Mutating a minibinder against a DUF6572 protein

A tyrosine on a loop of the target, a DUF6572 domain-containing protein from Hyphomicrobiales, offered its aromatic ring to a 63-residue minibinder. Beside it ran an exposed strand, and further along lay a region rich in arginine. All structures and binding effects described here were computed, and none was measured.

Target sequence: MSLSDFTSIDLITRLPGVSSRVGLVIYDNGDIADDAERESALRRKLSAYLLFVVSGQFAKAYPSVADCELSAEVVCATPPTEAMKQMEAVHAPGIPDFVLPVNVTEDAAFRARFGLSDRRPLPR

Starting binder sequence: QRRDFKINVGILKPPDGEEVDVLVSPENSIRLFGLEVLVPKDALDKNKTYRLRFEDGYAVVIN

That tyrosine, Tyr62, touched the binder's Leu38 and Pro40. The binder's third strand, including residues 35 to 38, paired with the target strand around Ile12 to Arg14, while a binder loop carrying Ile11 and Lys13 reached the target's Tyr27 and the helix bearing Asp107, Phe110 and Arg111. Each mutant was made from the running best, initially the starting design, and compared with it.

What N63D produced was essentially unaltered predicted binding. The binder's last residue had no steady contact with the target as either asparagine or aspartate, so the new charge had no evident partner. The starting design remained the running best.

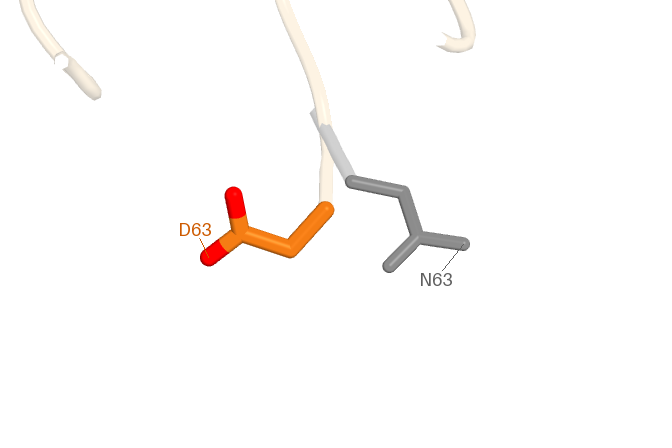
N63D, with the old side chain gray and the new one orange; target residues, blue in these close-ups, are too distant to appear here. The close-ups each come from a single predicted structure, whose polar contacts are dashed; the text follows the consensus of the predictions, so the two can differ.

If V37L was made, the binder was predicted to bind about equally well. Both side chains rested on the target's Leu11 from the binder's third strand. Leucine apparently preserved this hydrophobic contact without adding anything useful, and the mutation was not kept.

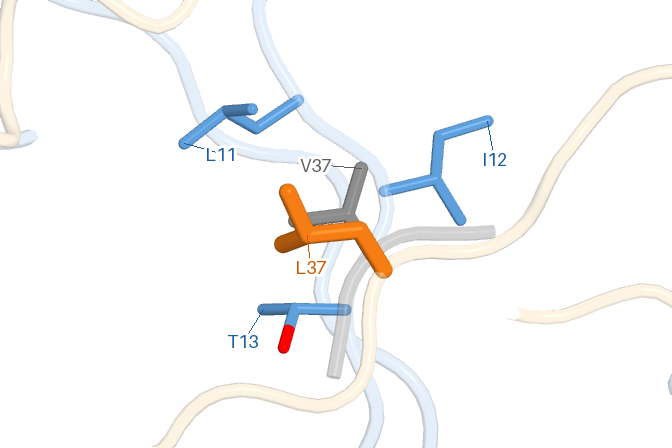
V37L beside the target's Leu11, Ile12 and Thr13.

In the K13E mutant, modelled recognition of the target was intact. The binder's loop lysine had formed a salt bridge with the target's Asp107 while lying near the like-charged Arg111. Glutamate reversed the arrangement, pairing with Arg111 and Arg120 but sitting close to Asp107. With both charges on offer, attraction and repulsion may have balanced either way. Lys13 stayed.

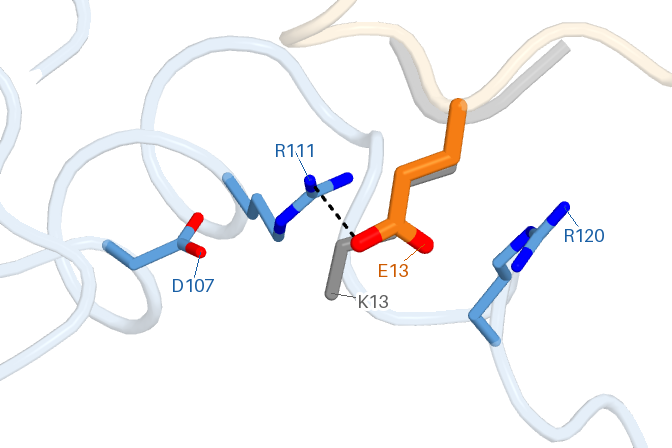
K13E with the target's Asp107, Arg111 and Arg120.

What G10A and P15D together produced was tighter predicted binding. In the binder's loop, Gly10 had only grazed the target's Tyr27, whereas alanine packed against it. Pro15 had rested on the target's Pro121, and aspartate only brushed that residue and Arg119. A methyl group against an aromatic ring and an acid near arginines were both plausible benefits, but neither mutation was tested alone. The double mutant became the running best.

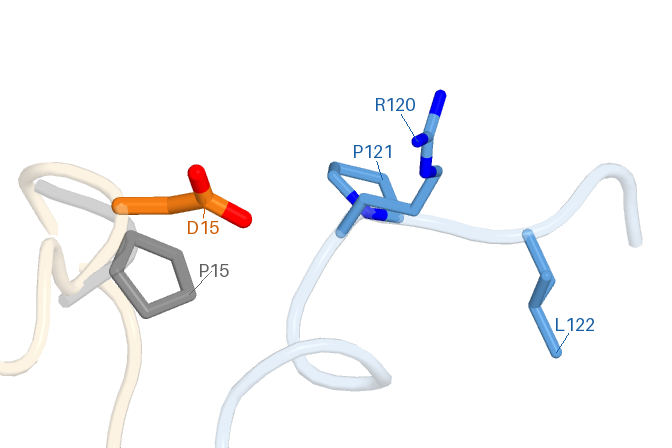
P15D near the target's Arg120, Pro121 and Leu122.

If L35K was made, the binder was expected to bind far worse. Leu35, on the third strand, had nestled against the target's Thr13 and Phe114, and with lysine no reliable binding arrangement emerged. The likely cause was the cost of placing a charged group on a largely nonpolar patch. Leucine was retained.

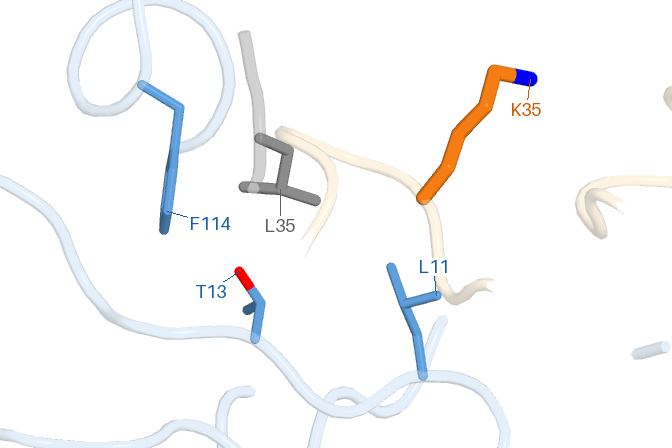
L35K laid onto the earlier design's pose, with the target's Leu11, Thr13 and Phe114.

In the P40V mutant, predicted recognition was far poorer. Pro40, in the loop just after the binder's third strand, had lain against the target's Tyr62, and the valine version could not be placed on the target with confidence. Proline both stacks well on aromatic rings and restricts the backbone, so valine may have lacked the shape or the rigidity needed here. The mutation was dropped.

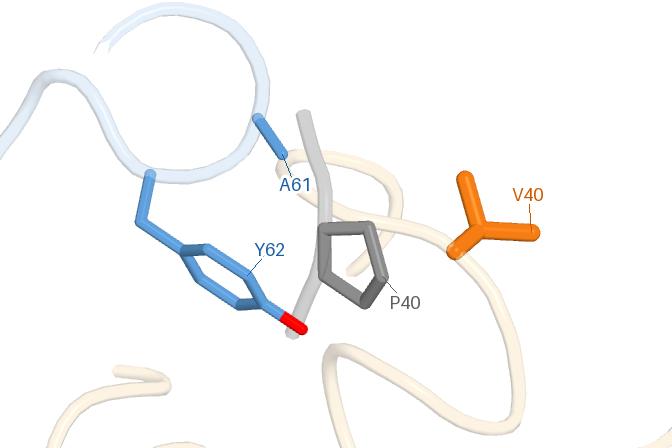
P40V laid onto the earlier design's pose, with the target's Ala61 and Tyr62.

What L12R produced was much weaker computed binding. The binder's loop leucine had made only glancing contact with the target's Arg111, Leu116 and Arg119, and arginine skimmed Arg119 and Arg120. Its neighbors suffered: the binder's Ile11 lost the target's Tyr27 and Val75, and Lys13 lost its salt bridge to Asp107. A positive charge among the target's arginines probably pushed the loop out of place. Leu12 was kept.

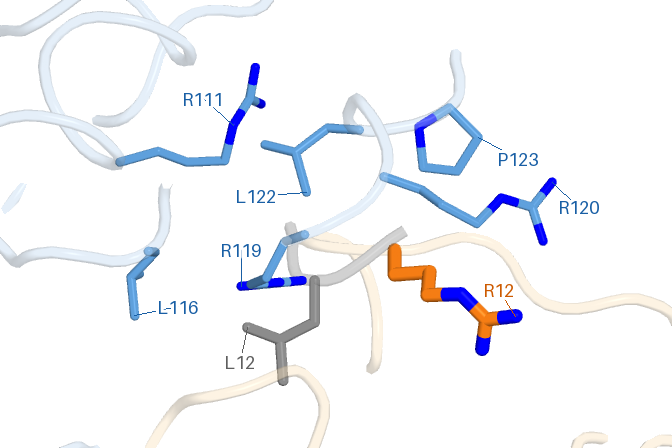
L12R among the target's Arg111, Leu116, Arg119 and Arg120.

If L35I was made, the binder was modelled to bind about as well as before. Isoleucine took over leucine's contacts with the target's Thr13 and Phe114, although the binder's adjacent Glu36 lost its backbone pairing with Arg14. Set beside the lysine mutant, this suggested that nonpolar character mattered more than branching at this position. The running best was unchanged.

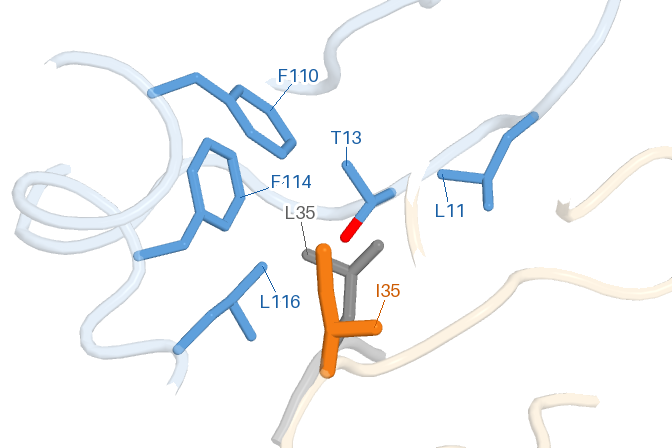
L35I with the target's Thr13, Phe110, Phe114 and Leu116.

In the L38F mutant, predicted recognition was better. Like leucine, phenylalanine held the third strand's backbone hydrogen bonding to the target's Ile12 and packed against Ile12, Thr13, Tyr62 and Val65, but it also reached Arg14. The broader ring seemed to fill the space between the target's strand and loop more fully, even though the binder's Glu36 gave up its packing and backbone pairing with Arg14. This mutant became the running best.

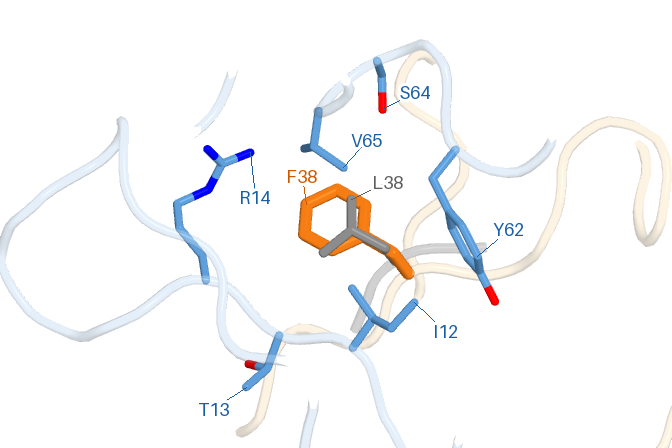
L38F with the target's Ile12, Thr13, Arg14, Tyr62 and Val65.

What E27Q produced was practically unchanged predicted binding. At this binder loop position, glutamate and glutamine both touched the target's Ser64 and made a hydrogen bond to it involving the backbone. That contact apparently did not need a negative charge. Glu27 remained.

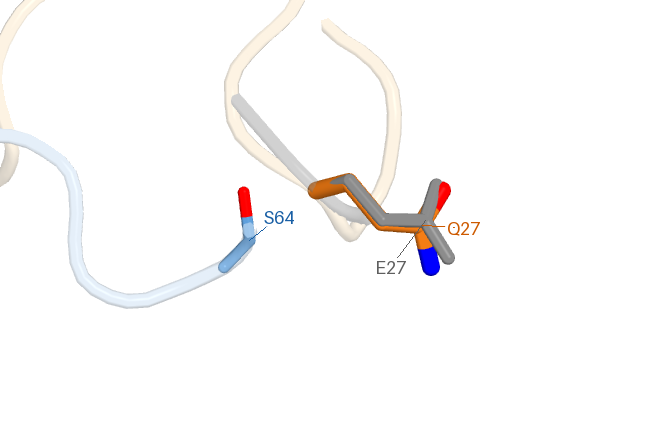
E27Q next to the target's Ser64.

If V37W was made, the binder was predicted to bind worse. Tryptophan kept valine's contact with the target's Leu11 and extended to Thr13, but the binder's Leu35 lost its hold on Thr13 and its Leu12 no longer met the target's Leu11. Since leucine had been tolerated here, the much bulkier indole probably crowded its neighbors. Valine stayed.

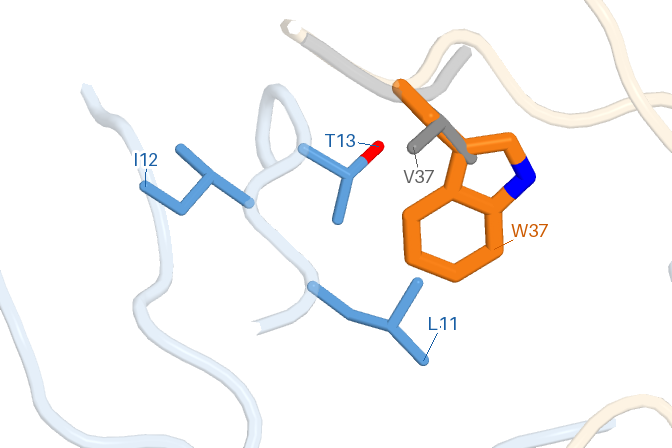
V37W against the target's Leu11, Ile12 and Thr13.

In the L12V mutant, computed recognition was much the same. The binder's Leu12 had by now been packing on the target's Leu11, while the shorter valine lay only loosely near Arg111, Leu116 and Arg119. Losing that packing cost little, which supported the idea that arginine's charge or length had caused the earlier harm. The mutation was not adopted.

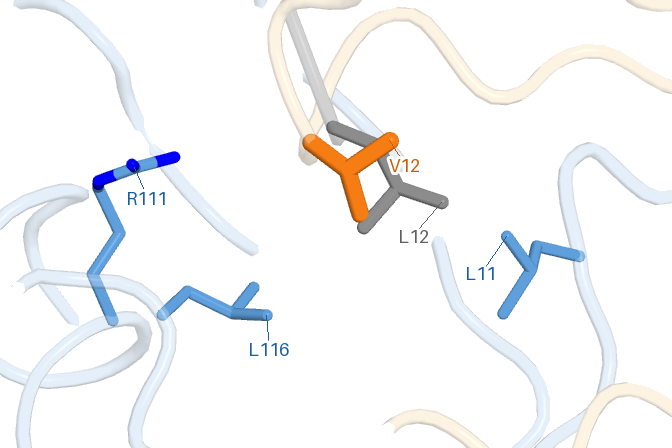
L12V with the target's Leu11, Arg111 and Leu116.

What N8S produced was predicted binding of about the same strength. The binder's loop asparagine had hydrogen-bonded to the target's Asp10, whereas serine made only faint contact with Met1, Asp10 and Leu11. The bond may have been worth little because water can satisfy such polar groups too. Asn8 was retained.

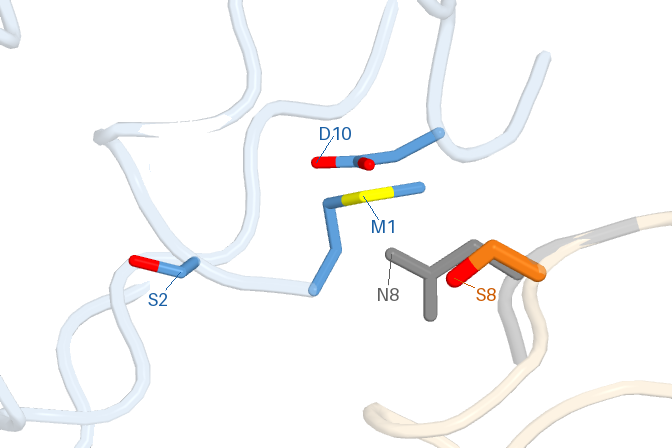
N8S near the target's Met1, Ser2 and Asp10.

If K13R was made, the binder was expected to bind equally well, or nearly so. Arginine preserved the salt bridge with the target's Asp107 and added packing on Arg111, but still faced that residue's positive charge. As with glutamate, the mixed charges around this position seemed to leave no net gain, and lysine was kept.

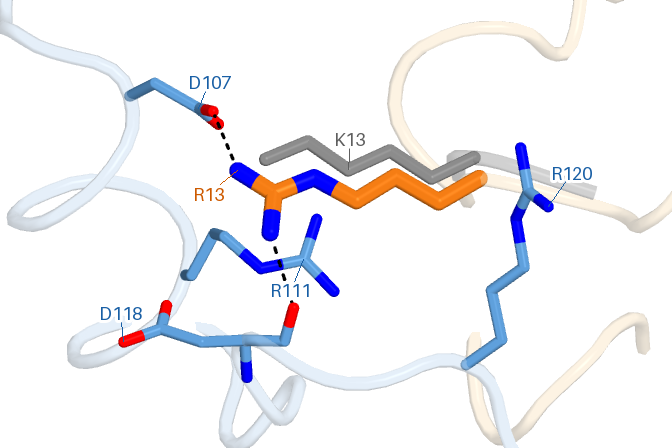
K13R with the target's Asp107, Arg111, Asp118 and Arg120.

In the I11A mutant, modelled recognition was better. The binder's Ile11 had packed against the target's Leu11, Tyr27, Val75 and Phe110, with a backbone hydrogen bond to Arg111. Alanine kept only the packing on Tyr27 and Phe110. Meanwhile, the binder's Lys13 no longer sat close to Arg111, its Phe5 met the target's Ile9, and its Lys6 touched Ser8 and paired backbones with Ile9. The smaller side chain may have let the loop settle differently, though its own contacts did not explain the gain. This mutant became the running best.

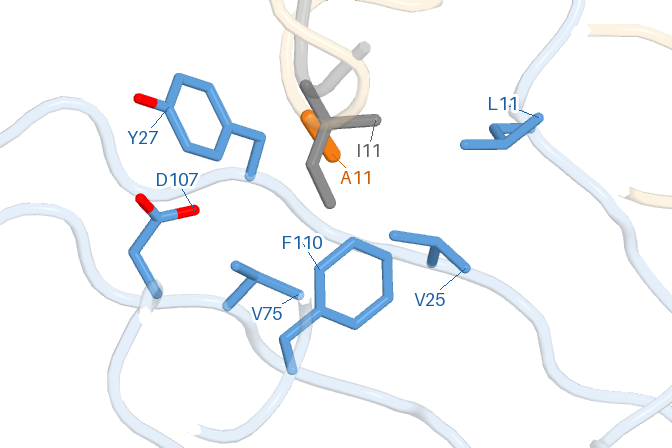
I11A with the target's Leu11, Tyr27, Val75 and Phe110.

What I7P produced was tighter predicted binding. This binder loop position hardly met the target, with isoleucine brushing Ile9 and Asp10, and proline brushing Asp10 and Leu11. The larger changes were nearby. The binder's Asn8 gained packing and backbone pairing with the target's Asp10, and Ala11 recovered the backbone hydrogen bond to Arg111, while the recent contacts of Phe5 and Lys6 disappeared. Proline may have held the loop in a shape suited to these bonds. The mutation was carried forward.

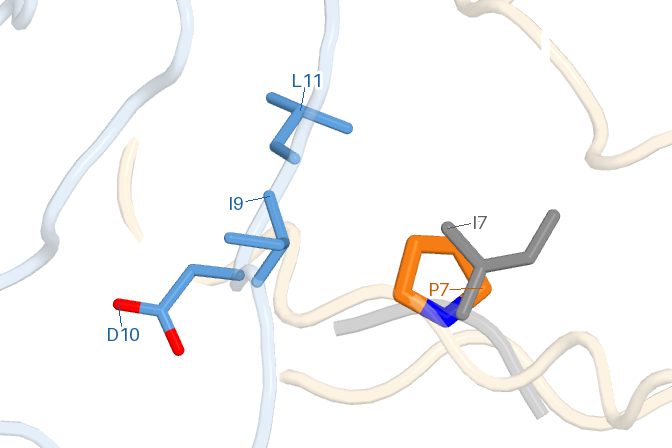
I7P beside the target's Ile9, Asp10 and Leu11.

The best design overall carried I7P, G10A, I11A, P15D and L38F. It was predicted to bind far better than the starting design, with a confidently modelled interface.

Final binder sequence: QRRDFKPNVAALKPDDGEEVDVLVSPENSIRLFGLEVFVPKDALDKNKTYRLRFEDGYAVVIN

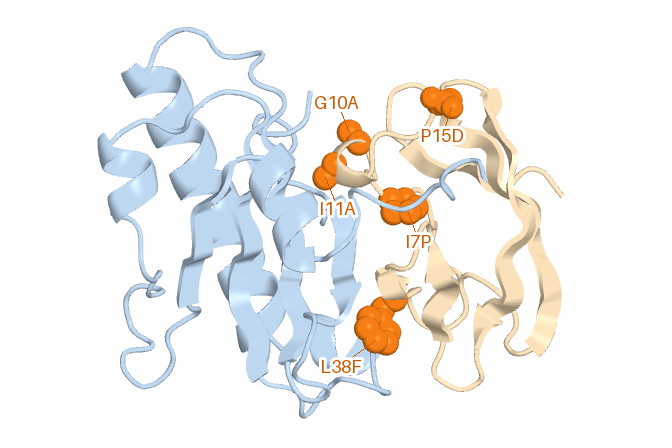
The final complex, with the target pale blue, the binder pale orange and the side chains that differ from the start as orange spheres.

Against this target, the predictions favored a binder strand paired with the target's Ile12 to Arg14 and lined with suitable nonpolar side chains: leucine or isoleucine at 35 against Thr13 and Phe114, valine or leucine at 37 against Leu11, and phenylalanine at 38 reaching Tyr62 and Val65. They also favored keeping proline at 40 against Tyr62.

In the binder's loop, the predictions favored proline at 7 and a small side chain at 11, facing the target's Tyr27 and Phe110. Alanine at 10 and aspartate at 15, which ended up paired with the target's Arg120, were supported only together. Binder position 13 accepted either charge, and the substitutions at 8, 27 and 63 made little difference. The changes predicted to be worth avoiding were a positive charge at 12 or 35, a side chain as bulky as tryptophan at 37, and valine in place of Pro40.